# An antibody Fv at the edge of a gamma carbonic anhydrase family protein

A loop valine offered both its greasy side chain and its hydrogen-bonding backbone to an antibody Fv. It belonged to the target, a gamma carbonic anhydrase family protein from Pseudomonadota. All structures, and all gains, losses and ties reported here, were computed rather than measured.

Target sequence: ENAVLHSDAGIEMHIGDYVTIGHQAMLHGCTIGDNSLIGIQAIILNNAVIGKNCIIGANALIPEGKVIPDNSVVMGSPGKVIKTLD

Starting Fv: VH: QVQLVQSGAEVKKPGASVKVSCKASGYTFKYHRMNWVRQAPGQGLEWMGWILAEIDKTNYAQKVQGRVTMTADTSTSTAYMDLRSLRSDDTAVYYCARKNNVLLPGSPDGMDVWGQGTTVTVSS VL: DIVMTQTPLSLSVTPGQPASISCKSSQSLLSLAGFTKLYWYLQKPGQPPQLLIYEASNRFSGVPDRFSGSGSGTDFTLKISRVEAEDVGIYYCMQTVQSPYTFGQGTKVEIK

Predicted complex (target, then binder):
């Protein structure tokens, strides 16, 4: 698995339980809620917060500081919430 | 409609503490960072920090680090800013401001809703 | 800390005439995600600040089209094509590319 996890000084990273991280995803100083799926080659930048039970699409970009509500599907670069799971 | 309503004016002596409240309505409180910005009389704006209630995370400006505590009560959608060891140069109007940072299509970014301000006067 | 420098600090304008305010940052305001984290606020007398422009050039909802923002990197400009009486107040630029968030010193615009 070639995922890259990185955190700058003074910026905490937290990955919840049962998180799946796809190949070559880059996680940089972010928070990821439980049960979330991070797609292949997704990029999640400093201080971004991914909620619980989220799906981050392949190649999606989550910009710095953005908050993804629980149960969201995000696609695109820059990422957009395209639907809410139930 | 999105609103931020702050607690009333305070007069304090040096060395005391003040706790300013900011009650939010009209949006999902826990997903948006609540910022605190102050303005001394006749002066510009100074950012103090933010809180993100969803993960109970704070970020404070170094100038007030160690003297400030920002908290949030999601059951009442209320943010609080507690500033301790007050000095005369803490006299200011204190604003809360929601930063719009949720990823939604067409969503503007920035501090788009501000409270009315709370005047805190620190004098002997 | 990123220092935000506004010029001029005060501007007296004949109604209907243009105004231009410069904001320069000590570092680039371009985020890794490719967004310019530069904002313009107006604080009218006796009021809290209000958002005018976000991400350098986007007008916030309800802001008249006589307001426009431009610039990139470290050099930014707010223009008012025709100043009206309701535009009186103090204009601030602000960055959020890194903590602490910092404001320019403010530019007071008044009608002469």
């Amino acid at each position: 698995e070639n995922a890259v996890l990185h955190s700058d000084a003074g910026i905490e990273m937290h990955i919840g339980d049962y998180v799946t991280i796809g190949h070559q995803a880059m996680l940089h100083g972010c928070t990821i809620g439980d049960n979330s799926l991070i797609g292949i080659q997704a990029i999640i930048l400093n201080n971004a917060v991914i909620g619980k039970n989220c799906i981050i699409g392949a190649n999606a970009l989550i910009p710095e500081g953005k908050v993804i509500p629980d149960n969201s599907v995000v696609m695109g670069s820059p990422g957009k919430v395209i639907k809410t799971l139930d | 409609q999105v609103q931020l309503v702050q607690s009333g004016a305070e007069v304090k002596k040096p060395g005391a503490s003040v706790k300013v409240s900011c009650k939010a309505s009209g949006y999902t409180f826990k997903y948006h960072r609540m910022n605190w910005v102050r303005q001394a009389p006749g002066q510009g704006l100074e950012w103090m920090g933010w809180i993100l209630a969803e993960i109970d995370k704070t970020n404070y400006a170094q100038k007030v680090q160690g003297r400030v505590t920002m908290t949030a009560d999601t059951s009442t959608s209320t943010a609080y800013m507690d500033l301790r060891s007050l000095r005369s140069d803490d006299t200011a109007v204190y604003y809360c401001a929601r930063k719009n940072n949720v990823l939604l299509p067409g969503s503007p970014d920035g501090m788009d809703v501000w409270g009315q301000g709370t005047t805190v006067t620190v004098s002997s | 800390d990123i220092v935000m420098t506004q010029t001029p600090l005060s501007l007296s304008v004949t109604p209907g005439q243009p105004a231009s305010i410069s904001c320069k940052s000590s570092q680039s305001l371009l985020s890794l995600a490719g967004f310019t984290k530069l904002y313009w606020y107006l604080q009218k007398p006796g009021q809290p600040p209000q958002l005018l422009i976000y991400e350098a050039s986007n007008r916030f909802s309800g802001v008249p089209d006589r307001f426009s923002g431009s610039g990139s990197g470290t050099d930014f400009t707010l223009k008012i094509s025709r100043v009206e009486a309701e535009d009186v107040g103090i204009y601030y630029c602000m960055q959020t590319v890194q903590s602490p968030y910092t404001f320019g010193q403010g530019t007071k615009v008044e009608i002469k």

Numbering runs sequentially along each chain, with VH and VL marking the antibody's residues. The valine, target Val67, paired with the backbone of VH Asn101 and Leu103. Each variant was built on the current lead, initially the starting Fv, and compared with it.

## 1. VH p.Glu54Tyr and p.Lys57Arg

VH Glu54 lay near the like-charged target Asp70, and VH Lys57 grazed target Glu12 and Asn47. The variant was predicted to be a stronger binder and became the current lead. Tyr54 packed against target Val49, Gly51, Val67 and Asp70, hydrogen bonding to the last, while Arg57 formed a salt bridge with target Glu12 and a hydrogen bond with Thr31. Relieved repulsion and new contacts probably both helped.

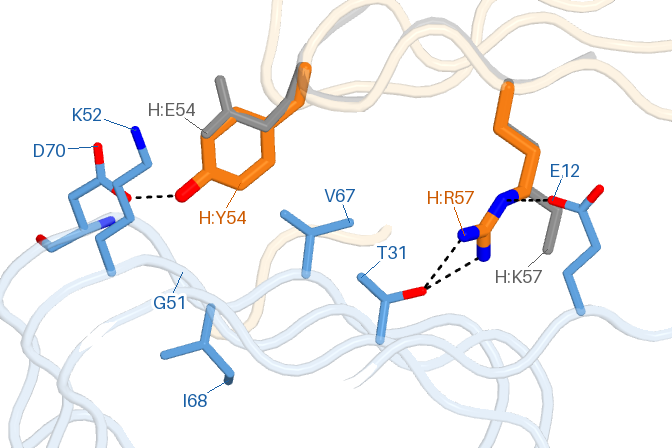
VH p.Glu54Tyr and p.Lys57Arg near target Glu12, Thr31, Val67 and Asp70, with old side chains gray, new ones orange and target residues blue. Each close-up shows one of several predicted models, with close polar atoms joined by dashes; the text follows the consensus of the predictions, so the two can differ.

## 2. VH p.Leu52Phe and p.Ile55Val

VH Leu52 rested on target Val67, and VH Ile55 on target Thr31 and Val49. With both mutations, the model matched the current lead, which stayed. Phe52 added target Val49 while Val55 lost Thr31, perhaps an even trade in packing.

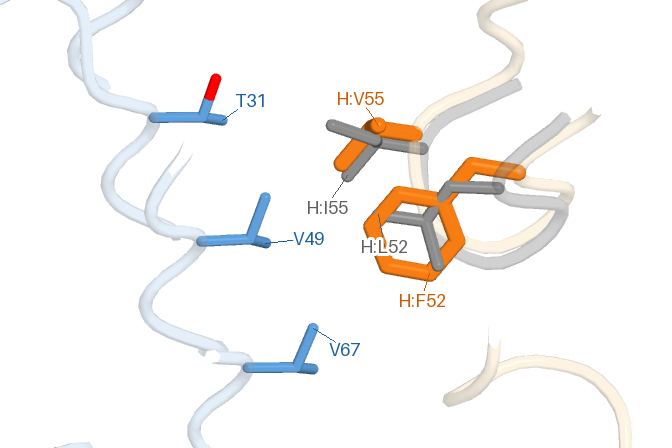
VH p.Leu52Phe and p.Ile55Val beside target Thr31, Val49 and Val67.

## 3. VH p.Ile55Leu, VH p.Leu103Phe and VL p.Ser31Ala

VH Ile55 covered target Thr31 and Val49, VH Leu103 lay against target Ile68 and Gly79, and VL Ser31 hydrogen bonded to target Glu64. Computed binding came out about equal, and the lead was retained. Leu55 kept its partners and Phe103 spread onto target Ile62, Pro63, Lys66 and Pro78, but Ala31 forfeited the hydrogen bond, possibly offsetting the added packing.

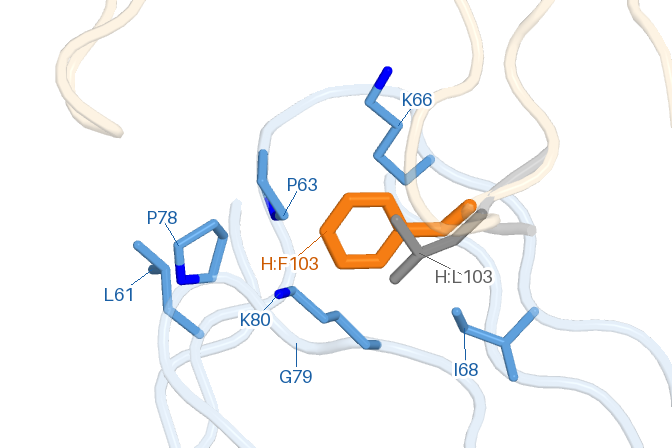
VH p.Leu103Phe among target Pro63, Lys66, Ile68 and Pro78.

## 4. VH p.Ile55Leu, VH p.Leu103Tyr and VL p.Leu32Lys

The same VH positions changed, along with VL Leu32, whose backbone bonded to target Glu64. Predicted interaction was essentially unaffected, leaving the lead in place. Tyr103 packed broadly and hydrogen bonded to the target Gly79 backbone, Leu55 kept its contacts, and Lys32 kept the backbone bond. VH Tyr54 slipped off target Val67, which may have cancelled any gain.

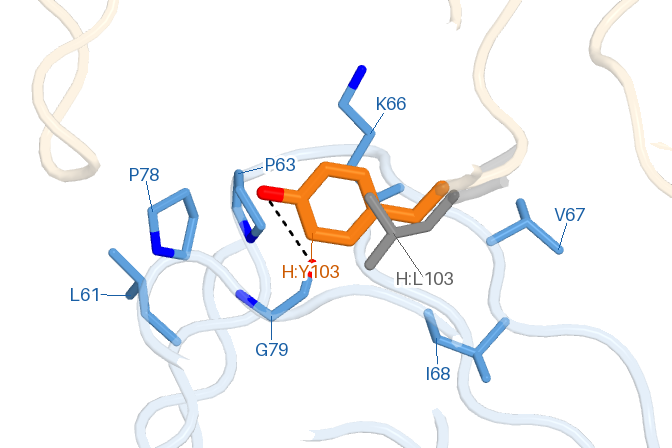
VH p.Leu103Tyr near target Pro63, Ile68, Pro78 and Gly79.

## 5. VH p.Tyr31Asn, p.Leu52Val and p.Arg57Met

VH Tyr31 packed on target Val67 and Pro69, VH Leu52 on Val67, and VH Arg57 engaged target Glu12 and Thr31. Predicted binding dropped sharply, and the variant was discarded. No reliable pose emerged. Shrinking both side chains over Val67 while removing a salt bridge may have stripped away too much.

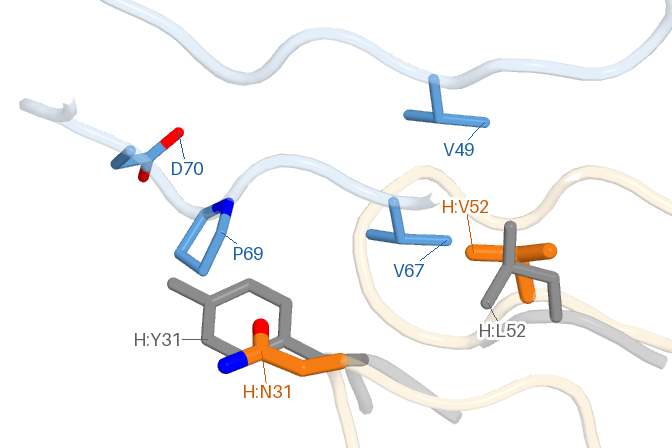
VH p.Tyr31Asn and p.Leu52Val near target Val49, Val67 and Pro69.

## 6. VH p.Tyr54Leu and p.Asn101Phe

VH Tyr54 spanned target Val49, Gly51, Val67 and Asp70, and VH Asn101 bonded to the backbone of target Gly65 and Val67. The pair was expected to leave the Fv less able to bind and was not kept. Phe101 retained the Val67 pairing and packed on target Gly65 and Lys66. Leu54 made only glancing contact, suggesting that the ring and hydroxyl were missed.

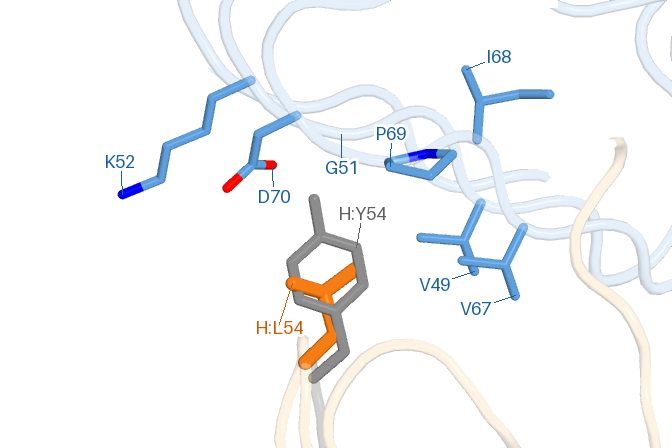
VH p.Tyr54Leu facing target Val49, Val67 and Asp70.

## 7. VH p.Tyr54Phe, VH p.Pro105Thr and VL p.Leu32Pro

VH Tyr54 hydrogen bonded to target Asp70, VH Pro105 brushed target Val81, and the VL Leu32 backbone bonded to target Glu64. This was predicted to be a far weaker binder and was dropped. It could not be placed with confidence. Phenylalanine lacks the hydroxyl and proline the backbone NH, so either loss, or altered loop shape, could have been responsible.

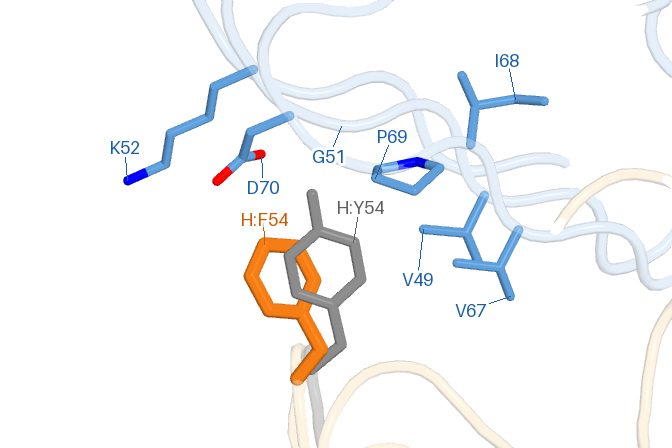
VH p.Tyr54Phe, laid onto the earlier design's pose, near target Val49, Val67 and Asp70.

## 8. VH p.Tyr31Leu and VL p.Leu32Ile

VH Tyr31 lay across target Val67 and Pro69, while VL Leu32 held target Glu64 through its backbone. The modelled variant underperformed the current lead and was set aside. Ile32 kept that bond and reached target Leu45, but Leu31 touched only Pro69. Uncovering Val67 was a plausible cost.

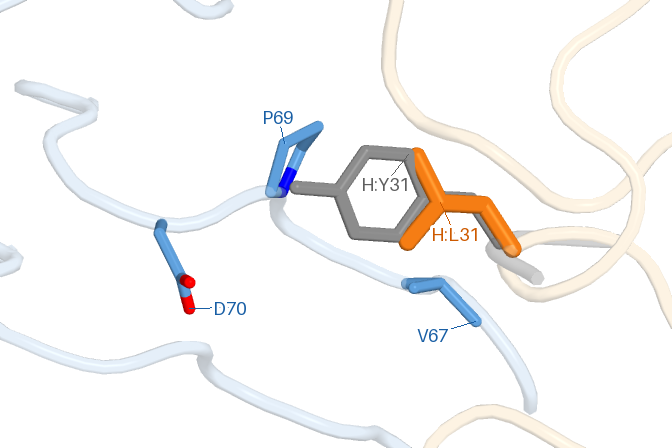
VH p.Tyr31Leu beside target Val67, Pro69 and Asp70.

## 9. VH p.Arg57Asn and p.Asn101Leu

VH Arg57 engaged target Glu12 and Thr31, and VH Asn101 the backbone of target Gly65 and Val67. Predicted binding came out about level, so the lead stood. Asn57 made no lasting contact, while Leu101 packed on Gly65 and preserved the Val67 pairing. Either the salt bridge mattered little or the new packing compensated.

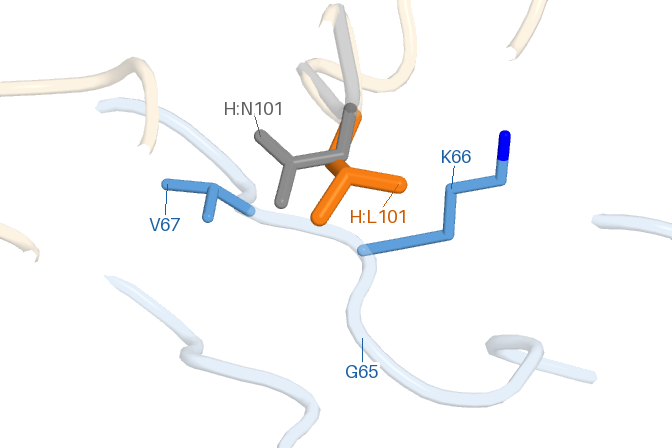
VH p.Asn101Leu against target Gly65, Lys66 and Val67.

## 10. VH p.Tyr31Thr and p.Asn101His

Both original residues met target Val67, VH Tyr31 by packing and VH Asn101 through its backbone. Interaction was computed to be strongly disfavoured, and neither mutation was kept. Thr31 scarcely reached Val67, and although His101 packed against it, VH positions 101 and 103 both lost their backbone bonds to it. That unpairing probably contributed heavily.

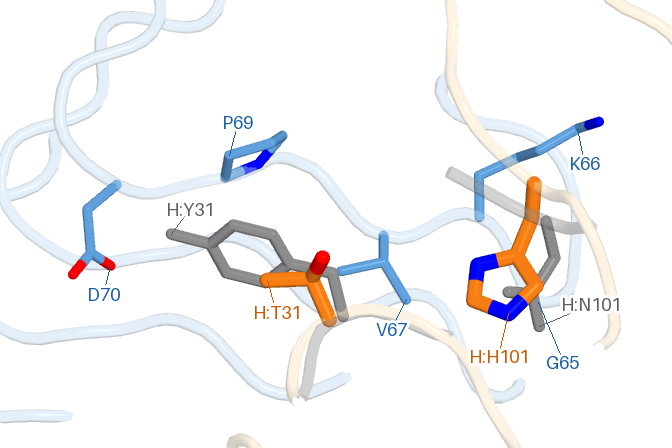
VH p.Tyr31Thr and p.Asn101His around target Gly65, Val67 and Pro69.

## 11. VH p.Arg33Ser, VH p.Leu103Val and VL p.Phe35Tyr

VH Arg33 bonded to the backbone of target Asn47 and Gly65, VH Leu103 packed on target Ile68 and Gly79, and VL Phe35 on target Pro63 and Pro78. Modelled binding fell, and the lead remained. Tyr35 kept both prolines and Val103 shifted its packing, but Ser33 lost steady contact. Serine was probably too short to replace arginine's hydrogen bonds.

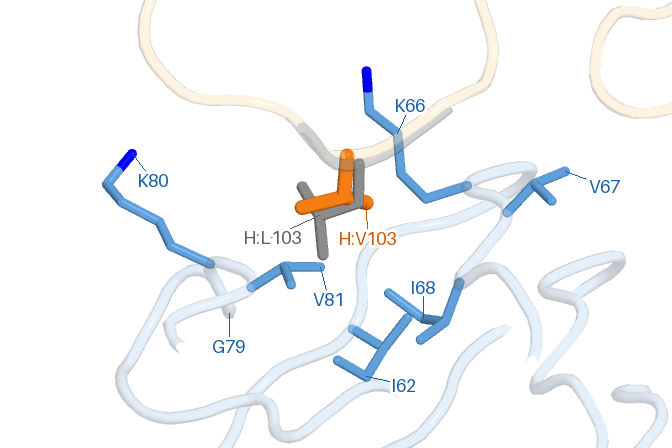
VH p.Leu103Val among target Lys66, Ile68 and Lys80.

## 12. VH p.Arg33Asn, p.Tyr54His and p.Ile55Asn

VH Arg33 held the target backbone, while VH Tyr54 and Ile55 shared the patch around target Val49. The variant was expected to be much less able to bind and was rejected. Asn33 disengaged, His54 retained only a hydrogen bond to target Asp70, and Asn55 hardly touched the surface. Smaller polar side chains apparently supplied neither the reach nor the packing.

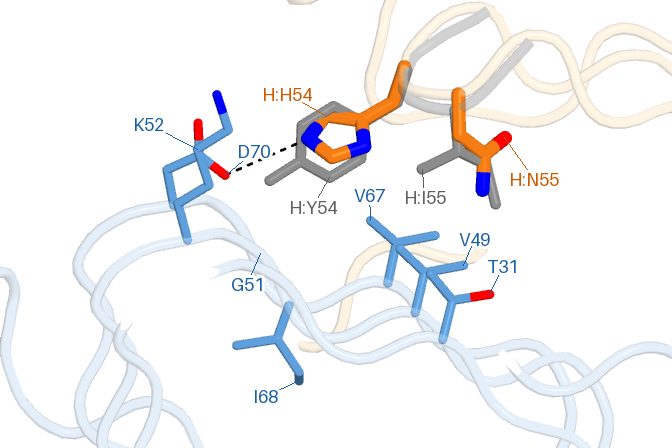
VH p.Tyr54His and p.Ile55Asn near target Thr31, Val49 and Asp70.

## 13. VH p.Ile55Lys, VH p.Leu104Ile and VL p.Leu32Val

VH Ile55 contacted target Thr31 and Val49, VH Leu104 target Val81, and VL Leu32 target Glu64. The result was a weaker predicted binder, not carried forward. Val32 kept its backbone bond and added target Leu45, but Lys55 and Ile104 lost steady contact. A charge likely suited the Val49 patch poorly.

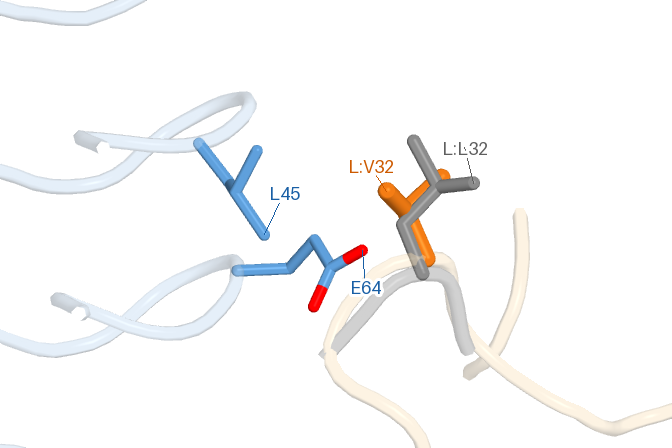
VL p.Leu32Val beside target Leu45 and Glu64.

## 14. VH p.Tyr31Val and VL p.Ser31Glu

VH Tyr31 covered target Val67 and Pro69, and VL Ser31 hydrogen bonded to target Glu64. With these mutations, the model fell far short of the current lead, which was kept. No dependable pose was found. Lost aromatic packing and repulsion between VL Glu31 and target Glu64 were both plausible causes.

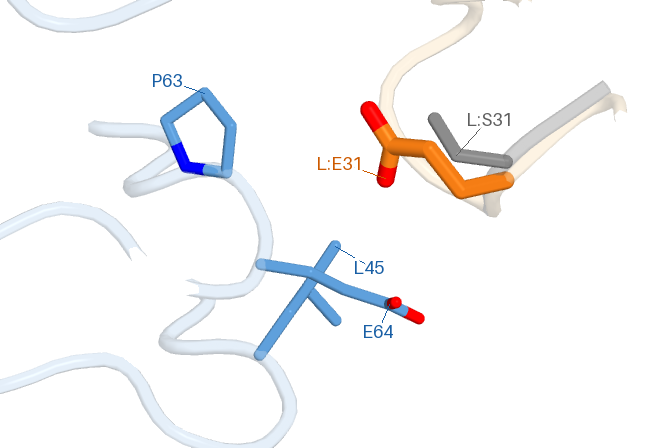
VL p.Ser31Glu near target Leu45, Pro63 and Glu64.

## 15. VH p.Lys99Met, VH p.Pro108Thr and VL p.Leu30Val

None of the original residues touched the target steadily. Predicted binding came out stronger, and the variant became the current lead. The replacements made no steady contact either, although VH Leu103 gained target Val74 and Val81 as VH Leu104 let go of Val81. The contacts did not clearly explain the gain; a change in loop shape was one possibility.

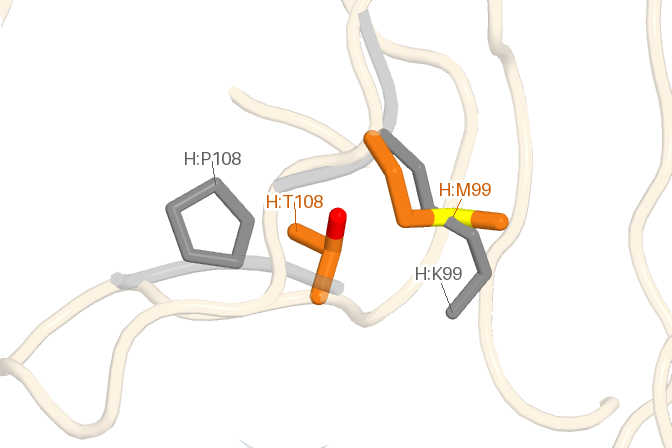
VH p.Lys99Met and p.Pro108Thr, with no target residue close enough to be drawn.

## The resulting Fv

Variant 15 was the best overall, carrying VH p.Glu54Tyr, p.Lys57Arg, p.Lys99Met and p.Pro108Thr with VL p.Leu30Val. It was predicted to bind far better than the starting Fv, with moderate confidence in the modelled interface.

Final Fv: VH: QVQLVQSGAEVKKPGASVKVSCKASGYTFKYHRMNWVRQAPGQGLEWMGWILAYIDRTNYAQKVQGRVTMTADTSTSTAYMDLRSLRSDDTAVYYCARMNNVLLPGSTDGMDVWGQGTTVTVSS VL: DIVMTQTPLSLSVTPGQPASISCKSSQSLVSLAGFTKLYWYLQKPGQPPQLLIYEASNRFSGVPDRFSGSGSGTDFTLKISRVEAEDVGIYYCMQTVQSPYTFGQGTKVEIK

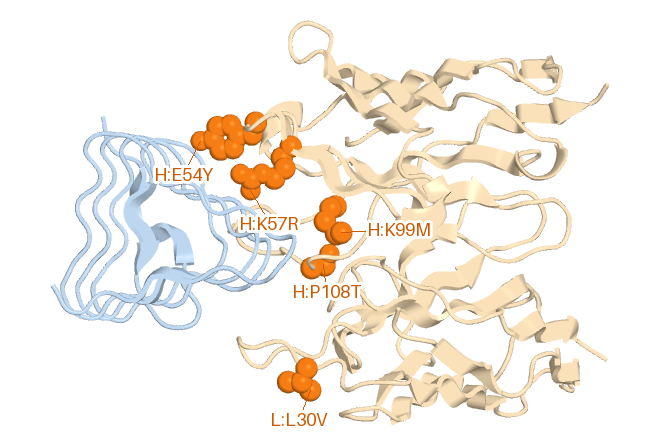
The whole final complex, with the target pale blue, the Fv pale orange and side chains differing from the start as orange spheres.

## What the predictions favoured

Because mutations always came in groups, preferences at single positions remained inferences. The predictions favoured backbone pairing of VH 101 and 103 with target Val67, flanked by tyrosines at VH 31 and 54. They favoured a hydrophobic residue at VH 55 over target Val49, and arginine at VH 33 to reach the target backbone. Leucine or an aromatic ring suited VH 103, while the VH Arg57 salt bridge appeared replaceable. Throughout the leads, VH Asp109 paired with target Lys66, VL Phe35 covered target Pro63 and Pro78, and the VL 32–33 backbone held target Glu64.

The changes to avoid, on these predictions, were acids facing target Asp70 or Glu64, smaller residues at VH 31, 33 or 54, polar or charged ones at VH 55, and anything that disrupted the backbone bonds to target Val67 or Glu64.